Shaping a helical minibinder against Dps

The target was the bacterial DNA starvation/stationary phase protection protein Dps: MFDTRNDLPANVRTQVIELLNARLADAIDLGTQTKHAHWNVKGPNFIALHELFDQVAEHLEDHIDTIAERVTALGGTARGTLAAVARATTLRARCTPKHERRGSAHR

The starting design was a 68-residue minibinder: DIEEAKILLYKILRFYRPEIEYLISKLKRMRSYKNLSEEERKEFEEAKEELKRLRRSYRRTFRRLRKL

In silico complex, binder last:
Amino acid sequence: MFDTRNDLPANVRTQVIELLNARLADAIDLGTQTKHAHWNVKGPNFIALHELFDQVAEHLEDHIDTIAERVTALGGTARGTLAAVARATTLRARCTPKHERRGSAHR
Amino acid sequence: DIEEAKILLYKILRFYRPEIEYLISKLKRMRSYKNLSEEERKEFEEAKEELKRLRRSYRRTFRRLRKL
């Protein structure tokens, strides 16, 4: 992953923006999954998990902001809407080698 | 349940590892610069703090997974 210097070439800047937006989508998705787990892991026997998920969700929110700010500092648009995240995230079955696509994998 | 918790803990670790590696690489590269601008110095310190937070969260997550 390329990190910024103030004089990045435009094509490198664009590639870095796209990589950061991919990481942003994963971070947002993971944050929501972690909050979901935090809400649903309850009872006296699961207090440590409940607290851990709360802490992780909080750290992810800070990291989300960090990624988004790096995108905008490079002149990009941080793509953090639910629809954008749902299309871009890799945390579920994610984009697999079937960019070769399902029905035409042998072309 | 416990299996779902394990799956999520693995996802968290898988997300953290490349972020930690990225920050380590970034810090090494910036240390090699002859001079840092004021903005680069702020960026360096912010990256150090983020790495510290991510490593701490990584270790807590890893320990909890081992106990499950």

The site lay mainly along target helices, where hydrophobic Leu30, Leu49, Leu52, Phe53, Val56 and Leu60 ran among polar Arg23, Gln33, His59 and His63. All structures, and all judgments of whether an edit helped, hurt or preserved binding, were computed rather than measured.

Round 1 applied Tyr16→His, Arg29→Asn and Glu43→Leu to the starting binder. Tyr16 had grazed target Val56, His59 and Leu60, while the other two brushed target Phe2 and Thr4. With these edits, predicted binding got much worse. No reliable complex emerged, and such faint original contacts did not explain the loss.

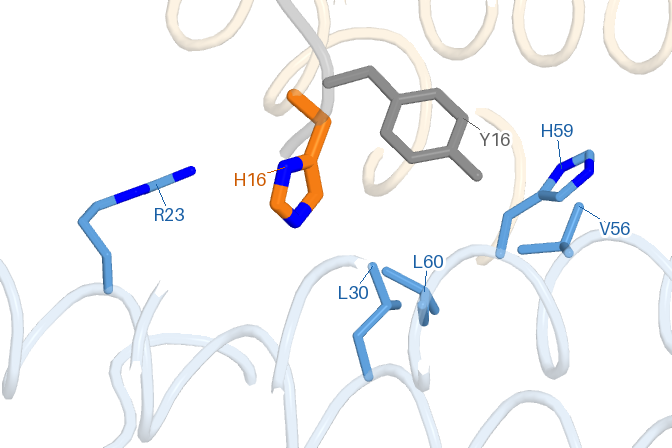
Tyr16→His overlaid on the earlier pose near target Val56, His59 and Leu60, with the old side chain gray, the new one orange and target residues blue. Here and below, any dashes link polar atoms that lie close in one sampled model; some don't hold up in repeat predictions, and the text doesn't count them.

Round 2 tried Ala5→Ser, Glu19→Leu and Arg64→Ala. Ala5 had skimmed target Leu49 and Phe53, Glu19 had salt-bridged target Arg23 and hydrogen-bonded His63, and Arg64 had rested on target Leu49 and Leu52. Predicted affinity for the variant went down. Leu19 kept only the packing against His63, and Ala64 scarcely reached Leu52, so lost polar bonds and lost packing may both have mattered.

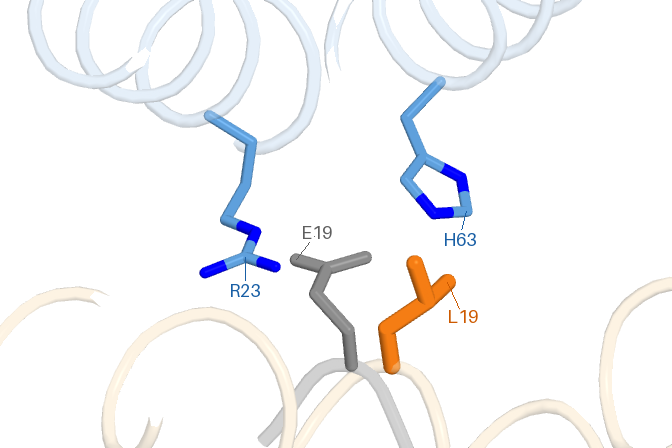
Glu19→Leu beside target Arg23 and His63.

Round 3 combined Pro18→Ala, Glu19→Tyr and Ser57→Asp. Pro18 had grazed target Arg23, the salt-bridge partner of Glu19, and Ser57 had hydrogen-bonded target His59. The effect on modelled binding was to weaken it. In a shifted pose, Ala18 met target Arg23, Tyr19 met Ile67 and Asp57 bonded to His63. Binder Phe15 lost some packing, a possible cause.

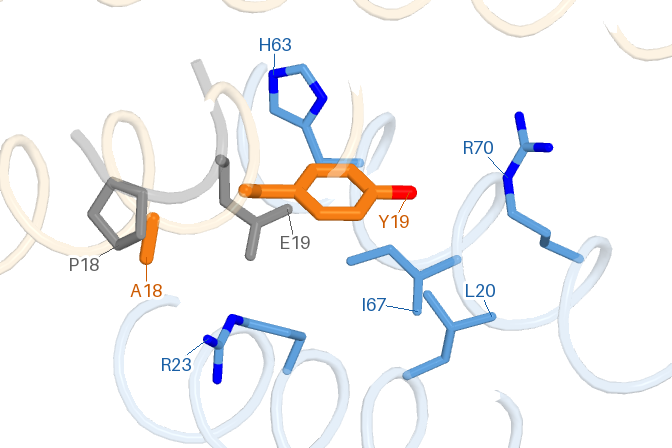
Glu19→Tyr and Pro18→Ala near target Arg23, His63 and Ile67.

Round 4 introduced Lys26→Asn, Glu40→Trp and Glu43→Trp. Lys26 had sat near the like-charged target Arg70, Glu40 had salt-bridged target Arg5, and Glu43 had brushed Thr4. Against the current lead, this was predicted to be a far poorer binder. It could not be placed with confidence; perhaps bulky rings suited the target's polar loop less than carboxylates did.

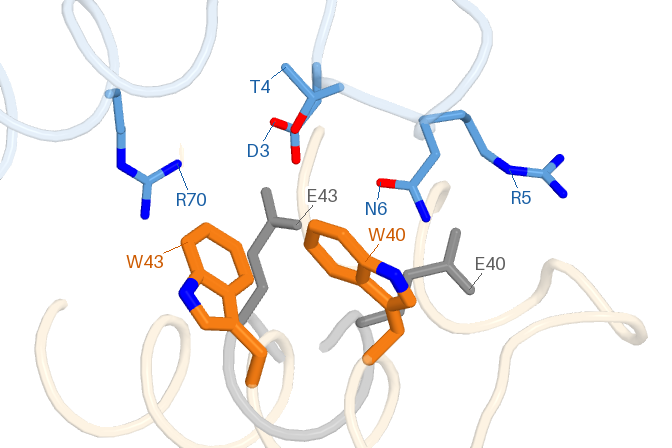
Glu40→Trp and Glu43→Trp overlaid on the earlier pose near target Thr4, Arg5 and Asn6.

Round 5 made Lys11→Ile, Phe15→Asn and Lys26→Gln. Lys11 had hydrogen-bonded target Gln33, Lys26 had neighboured Arg70, and Phe15 had nestled among target Arg23, Asp26, Ala27, Leu30, Leu60 and His63. After these edits, expected affinity was much lower, with no dependable pose. A small polar amide probably could not replace the broadly packed ring, though that edit was not isolated.

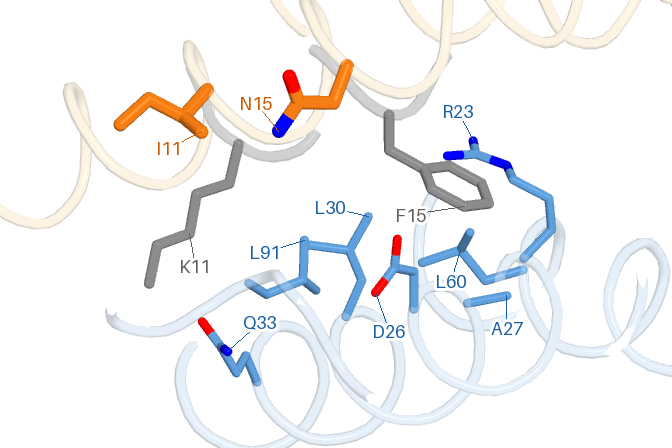
Phe15→Asn and Lys11→Ile overlaid on the earlier pose near target Arg23, Leu30 and Gln33.

Round 6 tried Ala5→Asp, Glu19→Tyr and Ser57→Asn. Ala5 had lain lightly against target Leu49 and Phe53, Glu19 had bonded to Arg23 and His63, and Ser57 to His59. This sequence was predicted to bind more tightly and became the current lead, carrying all three edits forward. Asp5 packed against Leu49 and Phe53, and Tyr19 against His63. Asn57 made only glancing contacts, while binder Tyr16 and Glu50 took up hydrogen bonds to target His59. Since Tyr19 had also appeared in the weaker round 3 variant, the gain probably depended on the accompanying edits.

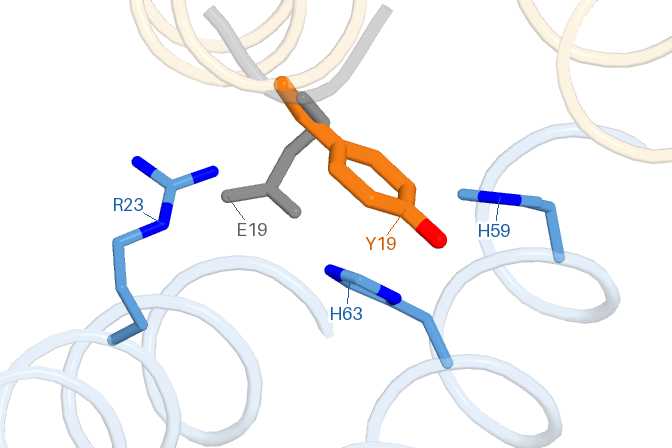
Glu19→Tyr near target Arg23, His59 and His63.

Round 7 brought Ile12→Leu, Glu40→Gln and Asn57→Gly. Ile12 had pressed on target Leu30, Phe53 and Val56, Glu40 had paired with Arg5, and Asn57 had skimmed Leu52 and its neighbours. Here, computed binding got much worse. Leu12 missed Phe53, Gln40 held no steady contact, and both new hydrogen bonds to target His59 vanished. Glycine may also have loosened the binder's second helix.

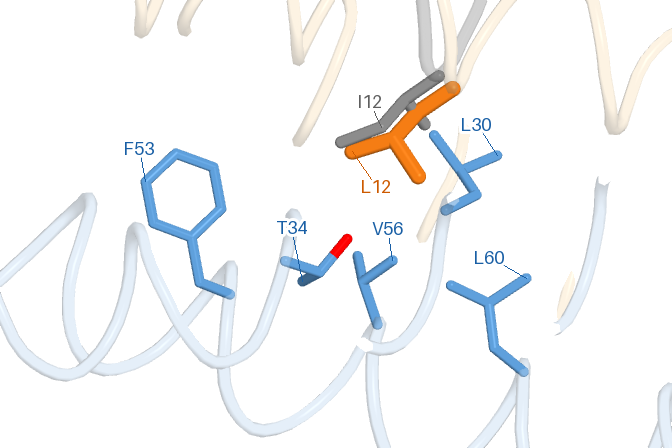
Ile12→Leu among target Leu30, Phe53 and Val56.

Round 8 combined Leu9→Val, Lys11→Tyr and Arg64→Asn. Leu9 had touched target Phe53, Lys11 had bonded to target Gln33 and the Leu91 backbone, and Arg64 had covered Leu49 and Leu52. Predicted affinity fell sharply. Val9 and Asn64 kept the same partners, and Tyr11 settled against target Leu91 and Arg92. The contacts left so large a drop unexplained.

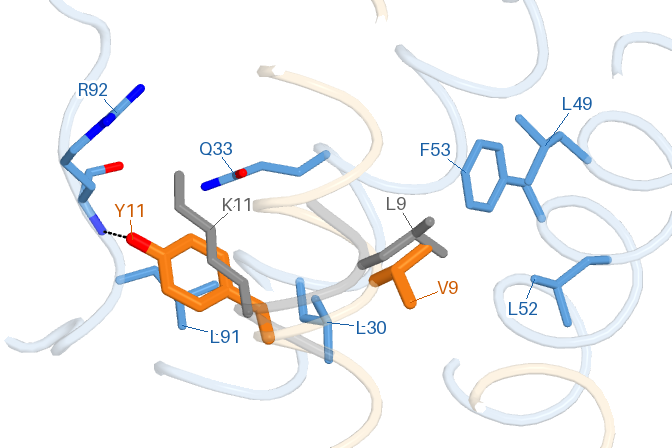
Lys11→Tyr and Leu9→Val near target Gln33, Phe53, Leu91 and Arg92.

Round 9 made Phe15→Thr, Arg29→Glu and Glu43→Asp. Phe15 had occupied its patch around target Leu30, Arg29 had salt-bridged target Asp3, and Glu43 had hydrogen-bonded Thr4. The edits greatly weakened modelled binding, leaving no trustworthy pose. Losing the ring again was a likely cause, as was putting a negative charge opposite Asp3.

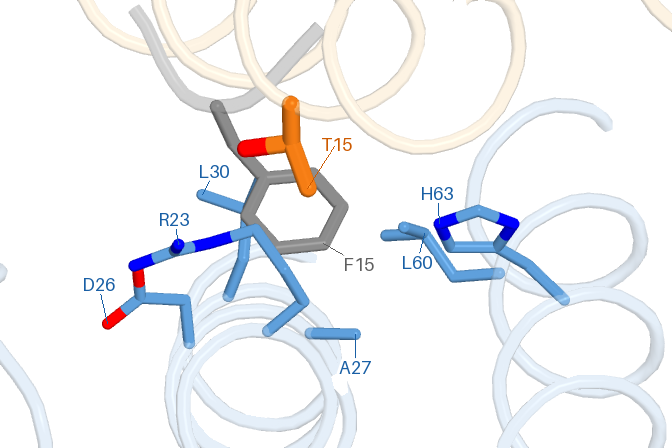
Phe15→Thr among target Arg23, Ala27, Leu30 and Leu60.

Round 10 introduced Pro18→Lys, Ala47→Val and Arg60→Phe. Pro18 had grazed target Arg23, Ala47 had no steady partner, and Arg60 had leaned on target Leu52. The result was predicted to be a better binder, and with all three edits it became the current lead. Phe60 spanned target Leu52, Gln55 and His59, Lys18 lay against Arg23 despite their like charges, and Val47 brushed target Arg70. The pose shifted, bringing binder Phe15 and Tyr19 onto target Ile67. Broader aromatic packing plausibly helped, although no edit could be credited alone.

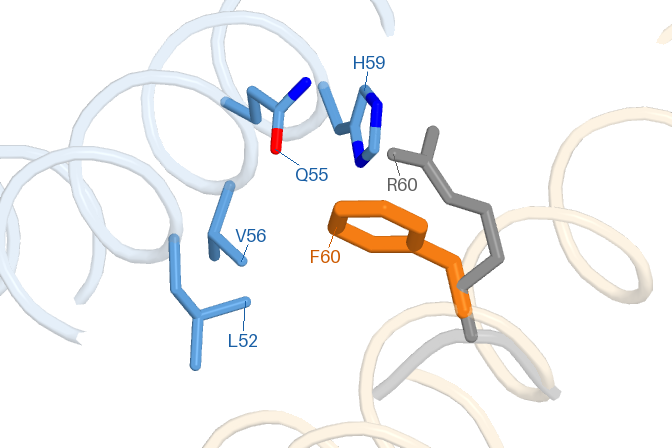
Arg60→Phe near target Leu52, Gln55 and His59, with the old binder overlaid on the new pose.

Round 11 tried Asp5→Ala, Lys18→Ile and Tyr33→Lys. Asp5 had touched target Phe53 and salt-bridged Arg94, Lys18 had met Arg23, and Tyr33, in the binder's loop, had covered target Thr4 and Arg5. Afterwards, expected affinity was about the same, and the current lead stood. Ala5 and Ile18 preserved the packing, while Lys33 lost contact. Relieving repulsion at Arg23 may have offset the losses.

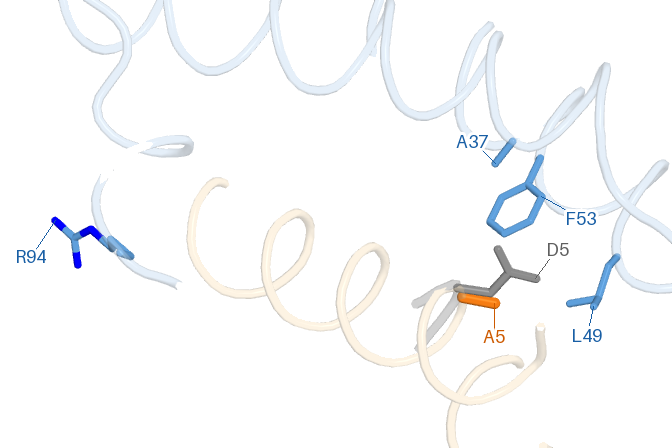
Asp5→Ala near target Phe53 and Arg94.

Round 12 brought Tyr33→Met, Asn35→Gln and Arg64→Glu. Tyr33 had rested on target Thr4 and Arg5, Asn35 had no regular partner, and Arg64 had touched target Leu52. The sequence was predicted to bind about as tightly and was not kept. Met33 only grazed target Met1, Gln35 stayed free, and Glu64 still met Leu52, suggesting that neither the loop's ring nor the charge at binder position 64 was critical.

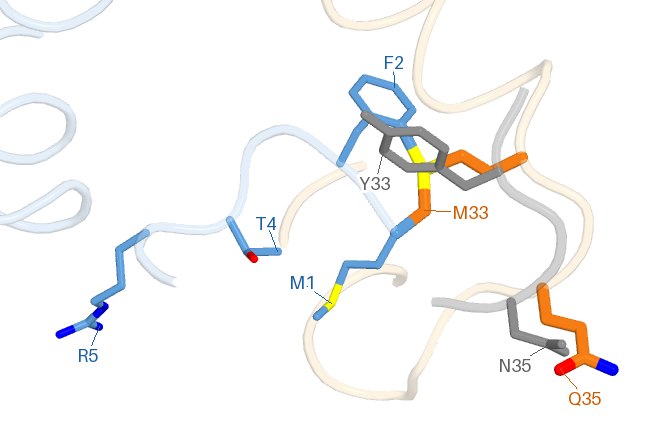
Tyr33→Met and Asn35→Gln near target Met1, Thr4 and Arg5.

Round 13 combined Leu8→Lys, Arg53→Tyr and Thr61→Glu. Leu8 had packed against target Gln33 and Phe53, binder Arg53 had salt-bridged target Asp62, and Thr61 had skimmed Val56. For this set, predicted binding got much worse, and no convincing complex formed. Placing charges against hydrophobic surface while removing a salt bridge was a plausible reason.

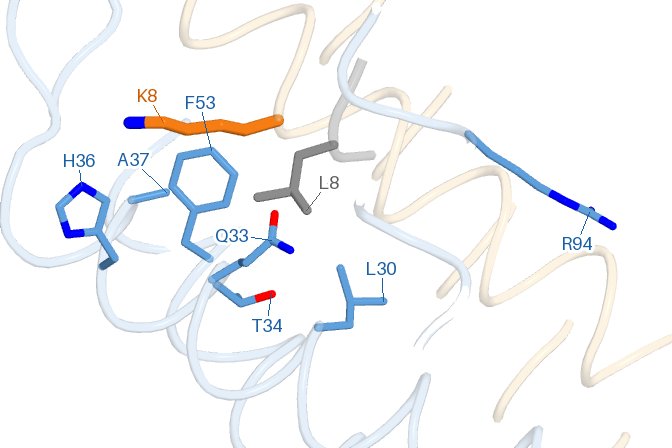
Leu8→Lys near target Gln33 and Phe53.

Round 14 made Asp1→Gln, Ile2→Phe and Tyr19→Val. Asp1 had brushed target Arg94, Ile2 had brushed Asn45 and Leu49, and Tyr19 had touched target Ile67 and hydrogen-bonded Arg70. Predicted affinity stayed about level, so the current lead remained. Gln1 bonded to the backbone of target Asn40, binder Phe2 packed against Asn45 and Leu49, and Val19 met target Arg23. Gains at the binder's tip may have balanced the tyrosine's lost contacts.

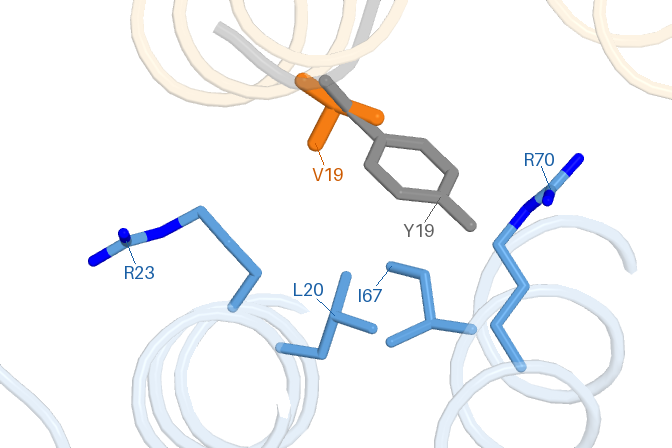
Tyr19→Val near target Arg23, Ile67 and Arg70.

Round 15 tried Ile2→Trp, Asn57→Lys and Arg64→Trp. Ile2 had grazed target Asn45 and Leu49, Asn57 had engaged His59 and His63, and Arg64 had touched Leu52. These edits weakened computed binding. Trp2 made little contact, Lys57 kept both partners, and Trp64 spread over target Ala48, Leu49 and Leu52. The pose shifted, however, and binder Leu9 left target Leu52 and Phe53, so added bulk may have displaced useful packing.

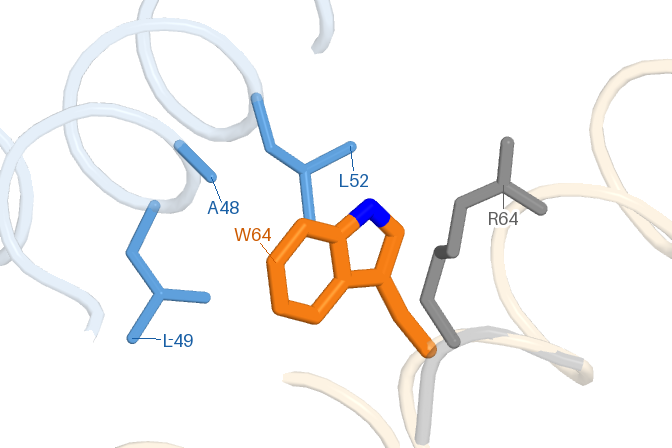
Arg64→Trp near target Ala48, Leu49 and Leu52, with the old binder overlaid on the new pose.

Round 16 introduced Leu8→Ala, Glu40→Ala and Arg53→His. Leu8 had contacted target Gln33 and Phe53, Glu40 had held target Arg5 and Asn6, and Arg53 had paired with Asp62. After these edits, expected affinity was lower. The pose moved and all three shorter side chains made only faint contact, which probably explained the decline.

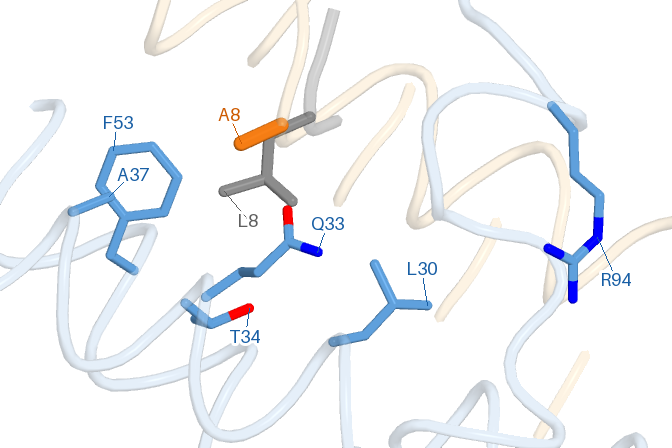
Leu8→Ala near target Gln33 and Phe53.

The best design by prediction came from round 10, carrying Ala5→Asp, Pro18→Lys, Glu19→Tyr, Ala47→Val, Ser57→Asn and Arg60→Phe in a confidently modelled interface: DIEEDKILLYKILRFYRKYIEYLISKLKRMRSYKNLSEEERKEFEEVKEELKRLRRNYRFTFRRLRKL

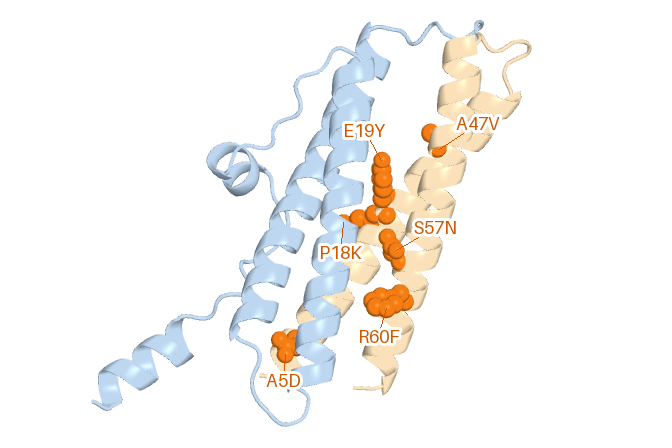
The final complex, with the target pale blue, the binder pale orange and side chains changed from the start as orange spheres.

For this target, the predictions favored a hydrophobic face on the binder's first helix: Leu8 and Leu9 against target Phe53, Ile12 against target Leu30 and Val56, and aromatic Phe15 among target Ala27, Leu30 and Leu60. On the second helix they favored Phe60 across target Leu52 and His59, with polar partners alongside: Asn57 for target His63, Arg53 for target Asp62, Glu50 for target Arg70 and Glu40 for the target loop around Arg5. Binder positions 5, 18, 19 and 33 appeared more tolerant.

Because edits always came in groups, each preference remained an inference. The predictions disfavored variants with a small polar residue at binder position 15, a charged or shortened side chain at 8, lost charges at 40 or 53, glycine within the second helix, or extra bulk at 64 that came at the expense of existing packing.